Mutating a minibinder against a bacterial response regulator domain

The target is a bacterial protein containing a response regulatory domain. Its sequence: MPGGRLVSGGGAGGAGGAGGGGAGTAHPAATVLVVDDEAPLRRVLERALTREGFRVLSAASAEAAYELLGTEQPDAILLDIHLPTMSGLSLYLAVLARWPALTGRIAIVTGDAEAEEVSAWLARNPCPLIRKPFDLRQITAWIASVLRWRGEQAGNG

The binder has 72 residues and starts as: MEKRERFREKLRELSPEKLELLDKWEKWLEENGEKFNMKSYFKFAKSQGLKSPVGDDFFVLLAQSFPDIDDE

The target site comprises helical residues Glu63, Tyr66, Ser90, Leu91, Leu93, Ala94, Ala97 and Arg98, plus the loop from Pro84 to Ser87. All structures and outcomes here are computed, and none is measured experimentally.

Each candidate mutates the running best and is compared with it. Mutated residues always belong to the binder. The first running best is the starting design, which has no reliably modelled placement on the target, so its residues have no known contacts.

Candidate 1. Q: Briefly, what do Phe42→His (helix 3), Lys51→Gln (loop) and Phe59→Met (helix 4) do to predicted binding? A: They impair it. The placement stays uncertain. Losing two hydrophobic rings may matter, but no single mutation can be blamed.

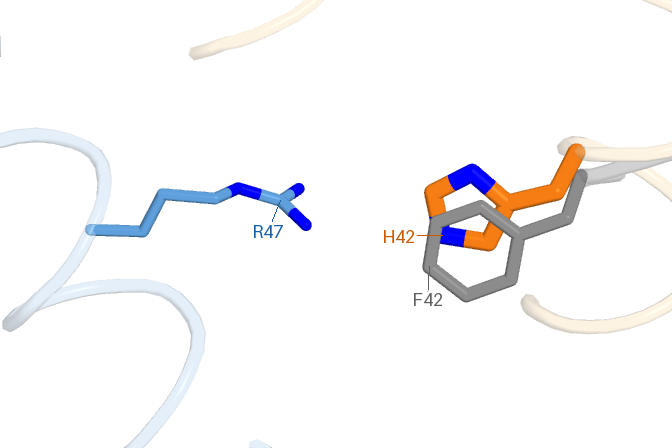
Phe42→His near target Arg47, with the old binder overlaid on the new pose, the old side chain gray, the new orange and target residues blue. Each close-up shows one of several predicted models, with close polar atoms joined by dashes; the discussion ignores those that don't recur across predictions.

Candidate 2. Q: How do Lys51→Ala in a loop and Asp56→Ala and Gln64→Glu in helix 4 look for binding? A: Poor; predicted binding deteriorates. Two charged side chains go and a new acid appears, with no dependable contacts to show which matters.

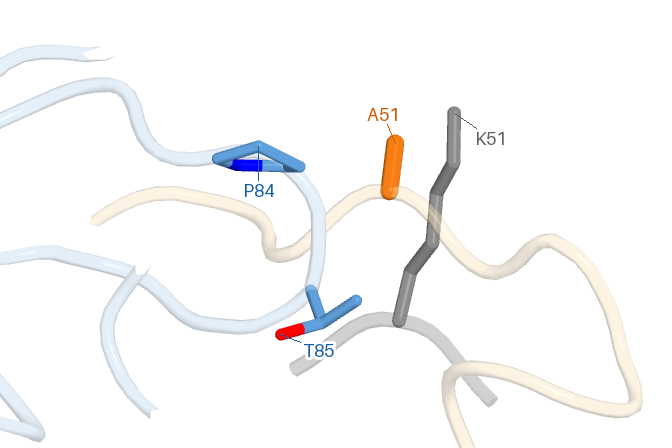
Lys51→Ala with target Pro84 and Thr85.

Candidate 3. Q: Identify the impact of Phe42→Tyr (helix 3), Val54→Met (helix 4) and Asp68→Gln (loop) on modelled binding strength. A: It decreases. All three side chains grow, but the binder remains unplaced and the cause is unclear.

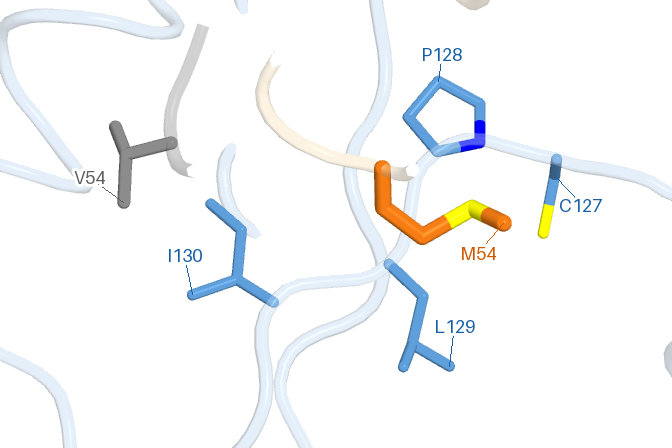
Val54→Met near target Cys127 to Ile130, with the old binder overlaid on the new pose.

Candidate 4. Q: Could Val54→Ala, Asp56→Met and Phe59→Lys, all in helix 4, boost predicted affinity? A: No, they likely reduce it. No clear pose emerges. Rearranging the helix's charged and hydrophobic groups may spoil a potential binding face.

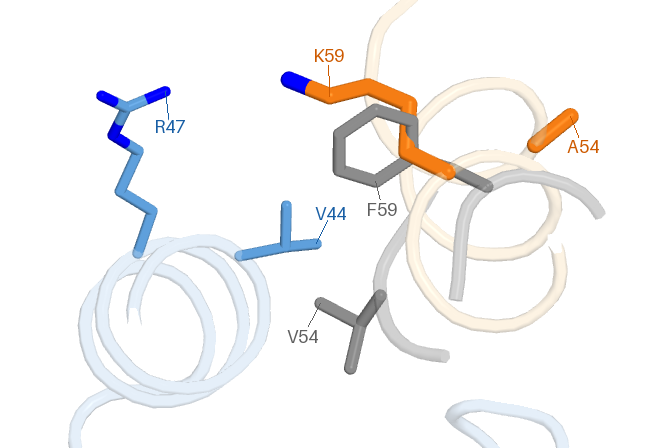
Phe59→Lys and Val54→Ala near target Val44 and Arg47, with the old binder overlaid on the new pose.

Candidate 5. Q: Determine whether computed binding rises after Phe59→Trp and Ala63→Arg in helix 4. A: No, it falls. Both replacements are bulkier, so crowding is plausible, though the model is too uncertain to show it.

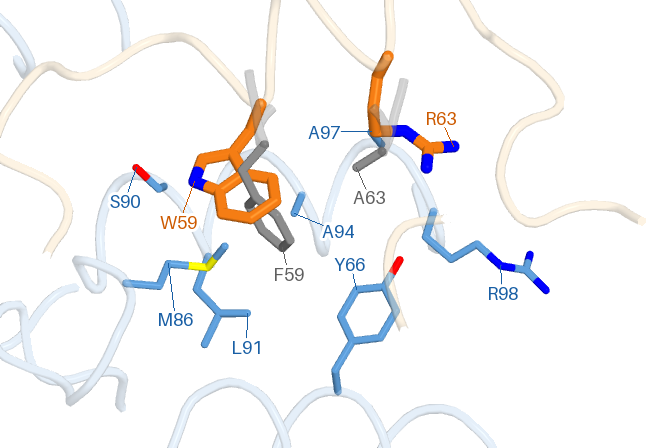
Phe59→Trp and Ala63→Arg with target Tyr66, Met86, Ala94 and Arg98.

Candidate 6. Q: Briefly, what do Met38→Ile and Phe42→Ile in helix 3, with Pro67→Trp in a loop, do to predicted binding? A: They impair it. Two side chains become branched and the loop loses a rigid proline, but no trustworthy pose separates these effects.

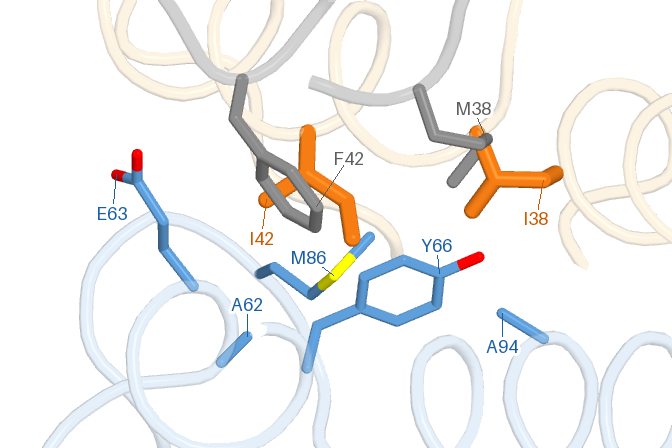
Phe42→Ile and Met38→Ile with target Glu63, Tyr66 and Met86.

Candidate 7. Q: How does Lys46→Ile in helix 3, with loop mutations Leu50→Val and Ser52→Glu, look for binding? A: Unremarkable, with predicted binding about unchanged. The binder still finds no definite position, and the mutations are dropped.

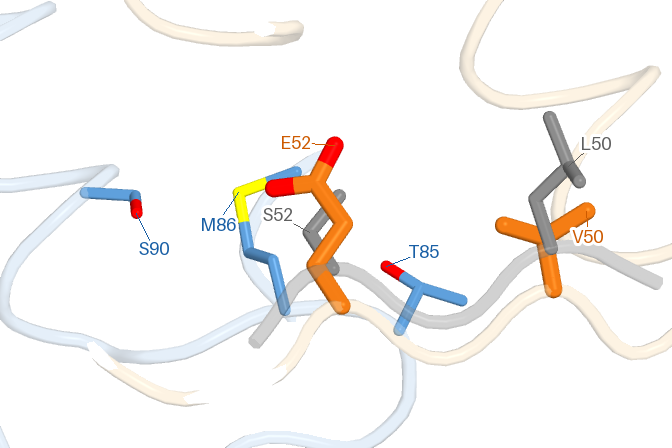
Ser52→Glu and Leu50→Val with target Thr85, Met86 and Ser90.

Candidate 8. Q: Identify the impact of Val60→Phe in helix 4 on modelled binding strength. A: It decreases. This mutation acts alone, suggesting that a large ring suits position 60 less than compact valine, although no reliable contacts confirm this.

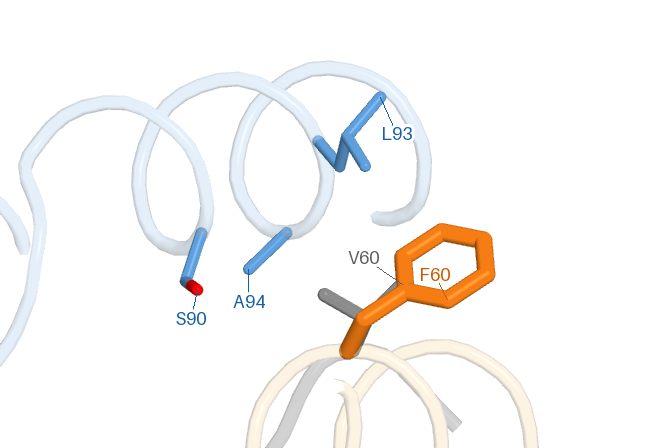
Val60→Phe with target Ser90, Leu93 and Ala94.

Candidate 9. Q: Could Phe42→Tyr in helix 3, paired with Val60→Phe in helix 4, boost predicted affinity? A: No, the pair likely reduces it, leaving the placement unresolved. Val60→Phe is unfavorable alone, so tyrosine need not be responsible.

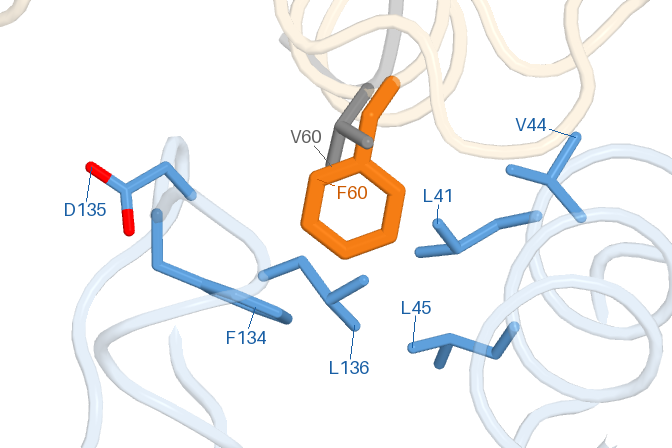
Val60→Phe near target Leu41, Val44 and Phe134, with the old binder overlaid on the new pose.

Candidate 10. Q: Determine whether computed binding rises after Phe42→Tyr and Lys46→Arg in helix 3. A: No, it falls, with no settled pose. Every candidate replacing Phe42 fares worse, hinting that phenylalanine is preferred, but each carries other mutations too.

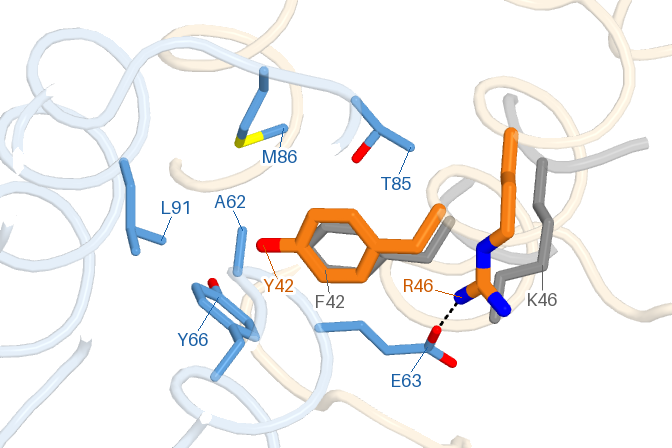
Phe42→Tyr and Lys46→Arg with target Glu63, Tyr66 and Thr85.

Candidate 11. Q: Briefly, what do Ser52→Asp in a loop and Ala63→Thr in helix 4 do to predicted binding? A: They have little effect. Both replacements are fairly small, neither yields a credible interface, and neither is kept.

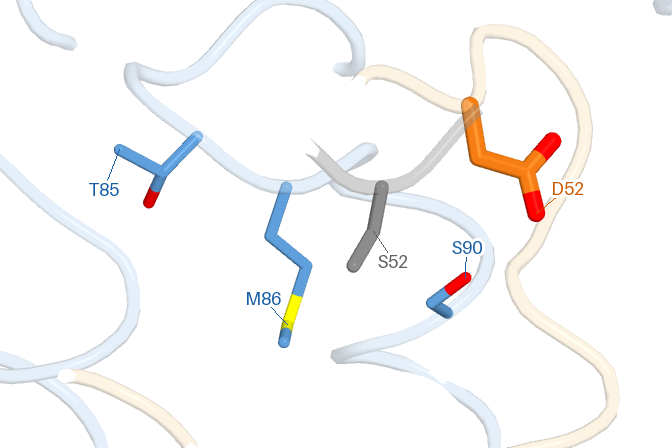
Ser52→Asp with target Thr85, Met86 and Ser90.

Candidate 12. Q: How does Lys46→Gln in helix 3 look for binding? A: Unremarkable; predicted binding stays level. The positive charge appears dispensable in this still unplaced binder, and the starting design remains the running best.

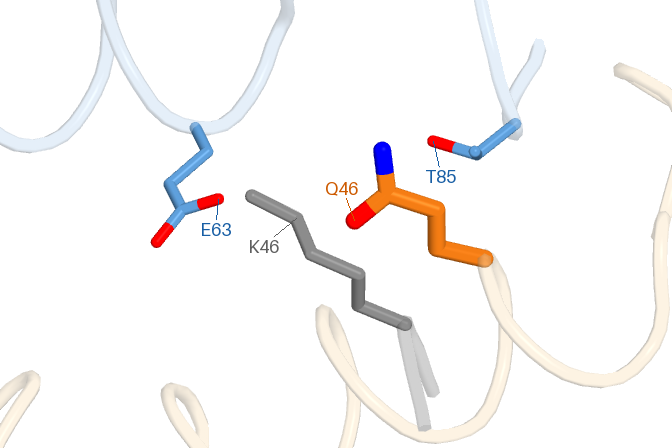
Lys46→Gln with target Glu63 and Thr85.

Candidate 13. Q: Identify the impact of Phe59→Met in helix 4 and Ile69→Val in a loop on modelled binding strength. A: It is essentially unaffected, although contacts can now be read. Met59 rests against target Met86 and Ser90, while Val69 grazes target Arg98. Methionine may preserve enough hydrophobic character, but the pair is not carried forward.

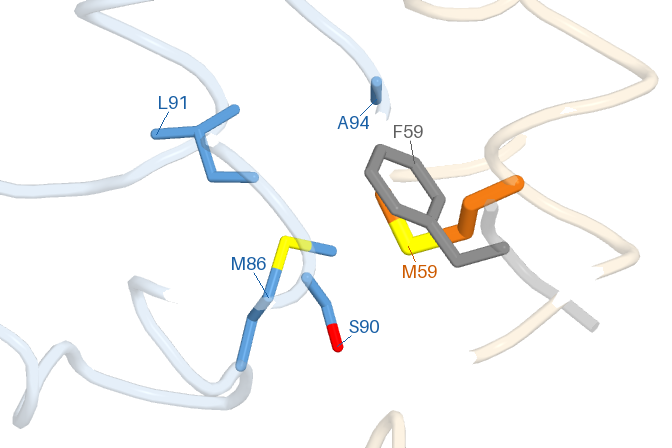
Phe59→Met with target Met86, Ser90, Leu91 and Ala94.

Candidate 14. Q: Could Gly55→Ala and Gln64→Lys in helix 4, with Glu72→Gln at the chain's end, boost predicted affinity? A: Yes, they likely boost it, and this becomes the running best. Ala55 brushes target Leu89, Ser90, Leu93 and Trp121, Lys64 lies against target Ala97, and Gln72 makes no lasting contact. Alanine may steady the helix while lysine's long carbon chain adds packing, but the credit cannot be divided.

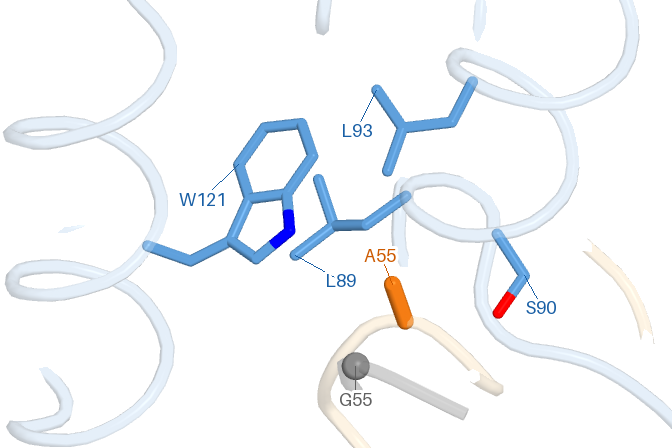
Gly55→Ala with target Leu89, Ser90, Leu93 and Trp121.

Candidate 15. Q: Ser47 in helix 3 has no persistent target contact, and Asp68 in a loop only skims target Arg98. Determine whether computed binding rises after Ser47→Glu and Asp68→Asn. A: Yes, it rises greatly, and both are kept. Neither new residue holds onto the target, but the binder shifts. Its Asp56 now nestles against target Met86 and Ser90 and hydrogen-bonds to the backbone of target Ser87. Binder Val54 leaves target Glu117, while target Ser90 loses its packing with binder Phe59 and its hydrogen bond to the Asp56 backbone. The benefit seems indirect, perhaps from better seating of Asp56.

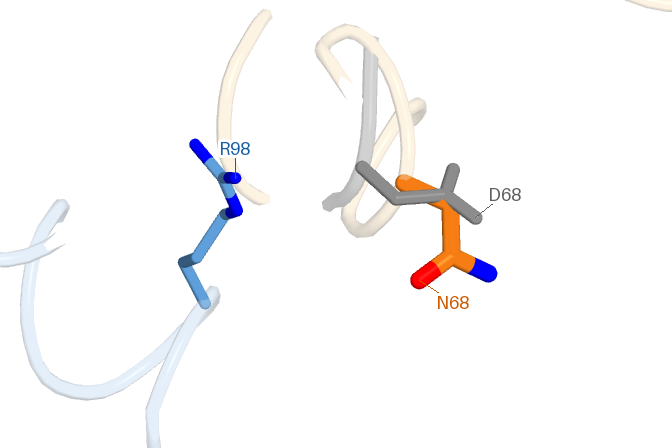
Asp68→Asn with target Arg98.

Candidate 16. Q: Pro67, in a loop, hydrogen-bonds through its backbone to target Arg98. Briefly, what does Pro67→Gln do to predicted binding? A: It impairs it severely, and the binder no longer has a reliable placement. Glutamine has a backbone carbonyl too, so proline's contribution is probably rigidity that holds the loop in position.

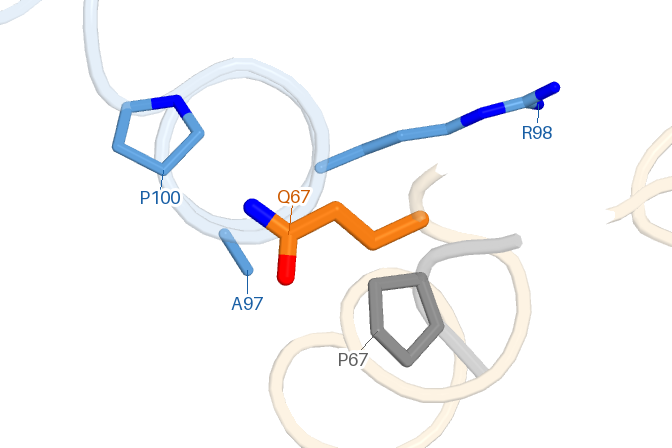
Pro67→Gln with target Ala97, Arg98 and Pro100.

Candidate 17. Q: Glu2, in the binder's opening loop, makes no stable target contact. How does Glu2→Ser look for binding? A: Promising: predicted binding improves, giving a new running best. Ser2 makes no stable contact either, and binder Asp70 loses a salt bridge to target Arg98. The contacts do not explain the gain.

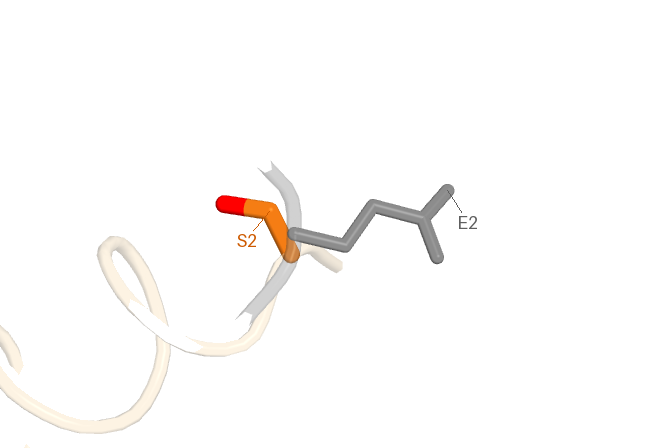
Glu2→Ser, with no target residue near enough to draw.

Candidate 18. Q: Phe59 in helix 4 sits against target Tyr66, Met86, Leu91 and Ala94. Identify the impact of Phe59→Glu on modelled binding strength. A: It decreases sharply, and the mutation is discarded. In a shifted pose, Glu59 touches target Met86 and Ser90 and hydrogen-bonds to Ser90 and the Ser87 backbone. Binder Asp56 loses its contacts with Met86 and Ser87, and binder Met38 leaves Tyr66. Binder Phe42 gains target Ala62 and Met86, and binder Val54 regains target Glu117. The acid apparently abandons the hydrophobic patch and takes over Asp56's polar partner, a poor exchange.

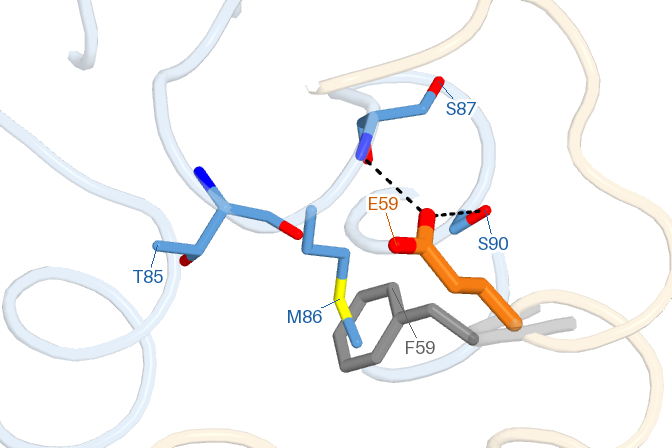
Phe59→Glu near target Thr85, Met86, Ser87 and Ser90, with the old binder overlaid on the new pose.

The overall best is candidate 17, carrying Glu2→Ser, Ser47→Glu, Gly55→Ala, Gln64→Lys, Asp68→Asn and Glu72→Gln. It is predicted to bind far better than the start, with a confidently modelled interface. Its sequence: MSKRERFREKLRELSPEKLELLDKWEKWLEENGEKFNMKSYFKFAKEQGLKSPVADDFFVLLAKSFPNIDDQ

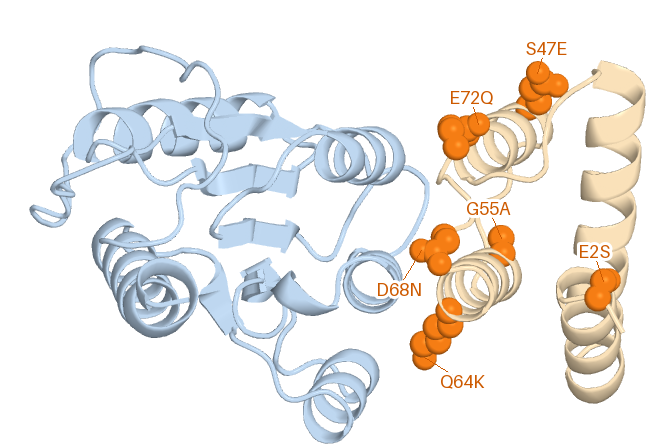
The final complex, target pale blue and binder pale orange, with side chains that differ from the start as orange spheres.

For this target, the predictions favor a hydrophobic center with polar anchors on either side. Binder Phe59 covers target Tyr66, Met86, Leu91 and Ala94, supported by binder Met38 on Tyr66 and Phe42 on Glu63 and Tyr66. Compact binder residues fit along the target helix, Val60 against Ser90 and Leu93 and Ala63 against Ala94. Long binder lysines add packing, Lys51 on Thr85 and Lys64 on Ala97.

On one side, the short acid of binder Asp56 hydrogen-bonds to target Ser90 and the Ser87 backbone. On the other, target Arg98 meets the backbone of rigid binder Pro67 and forms a salt bridge with binder Asp71. The predictions disfavor an acid at binder position 59, a bulky ring at 60 and loss of the proline at 67, and more tentatively, replacing Phe42. They also favor exploring positions without steady target contacts, even where the reason for a gain is unclear.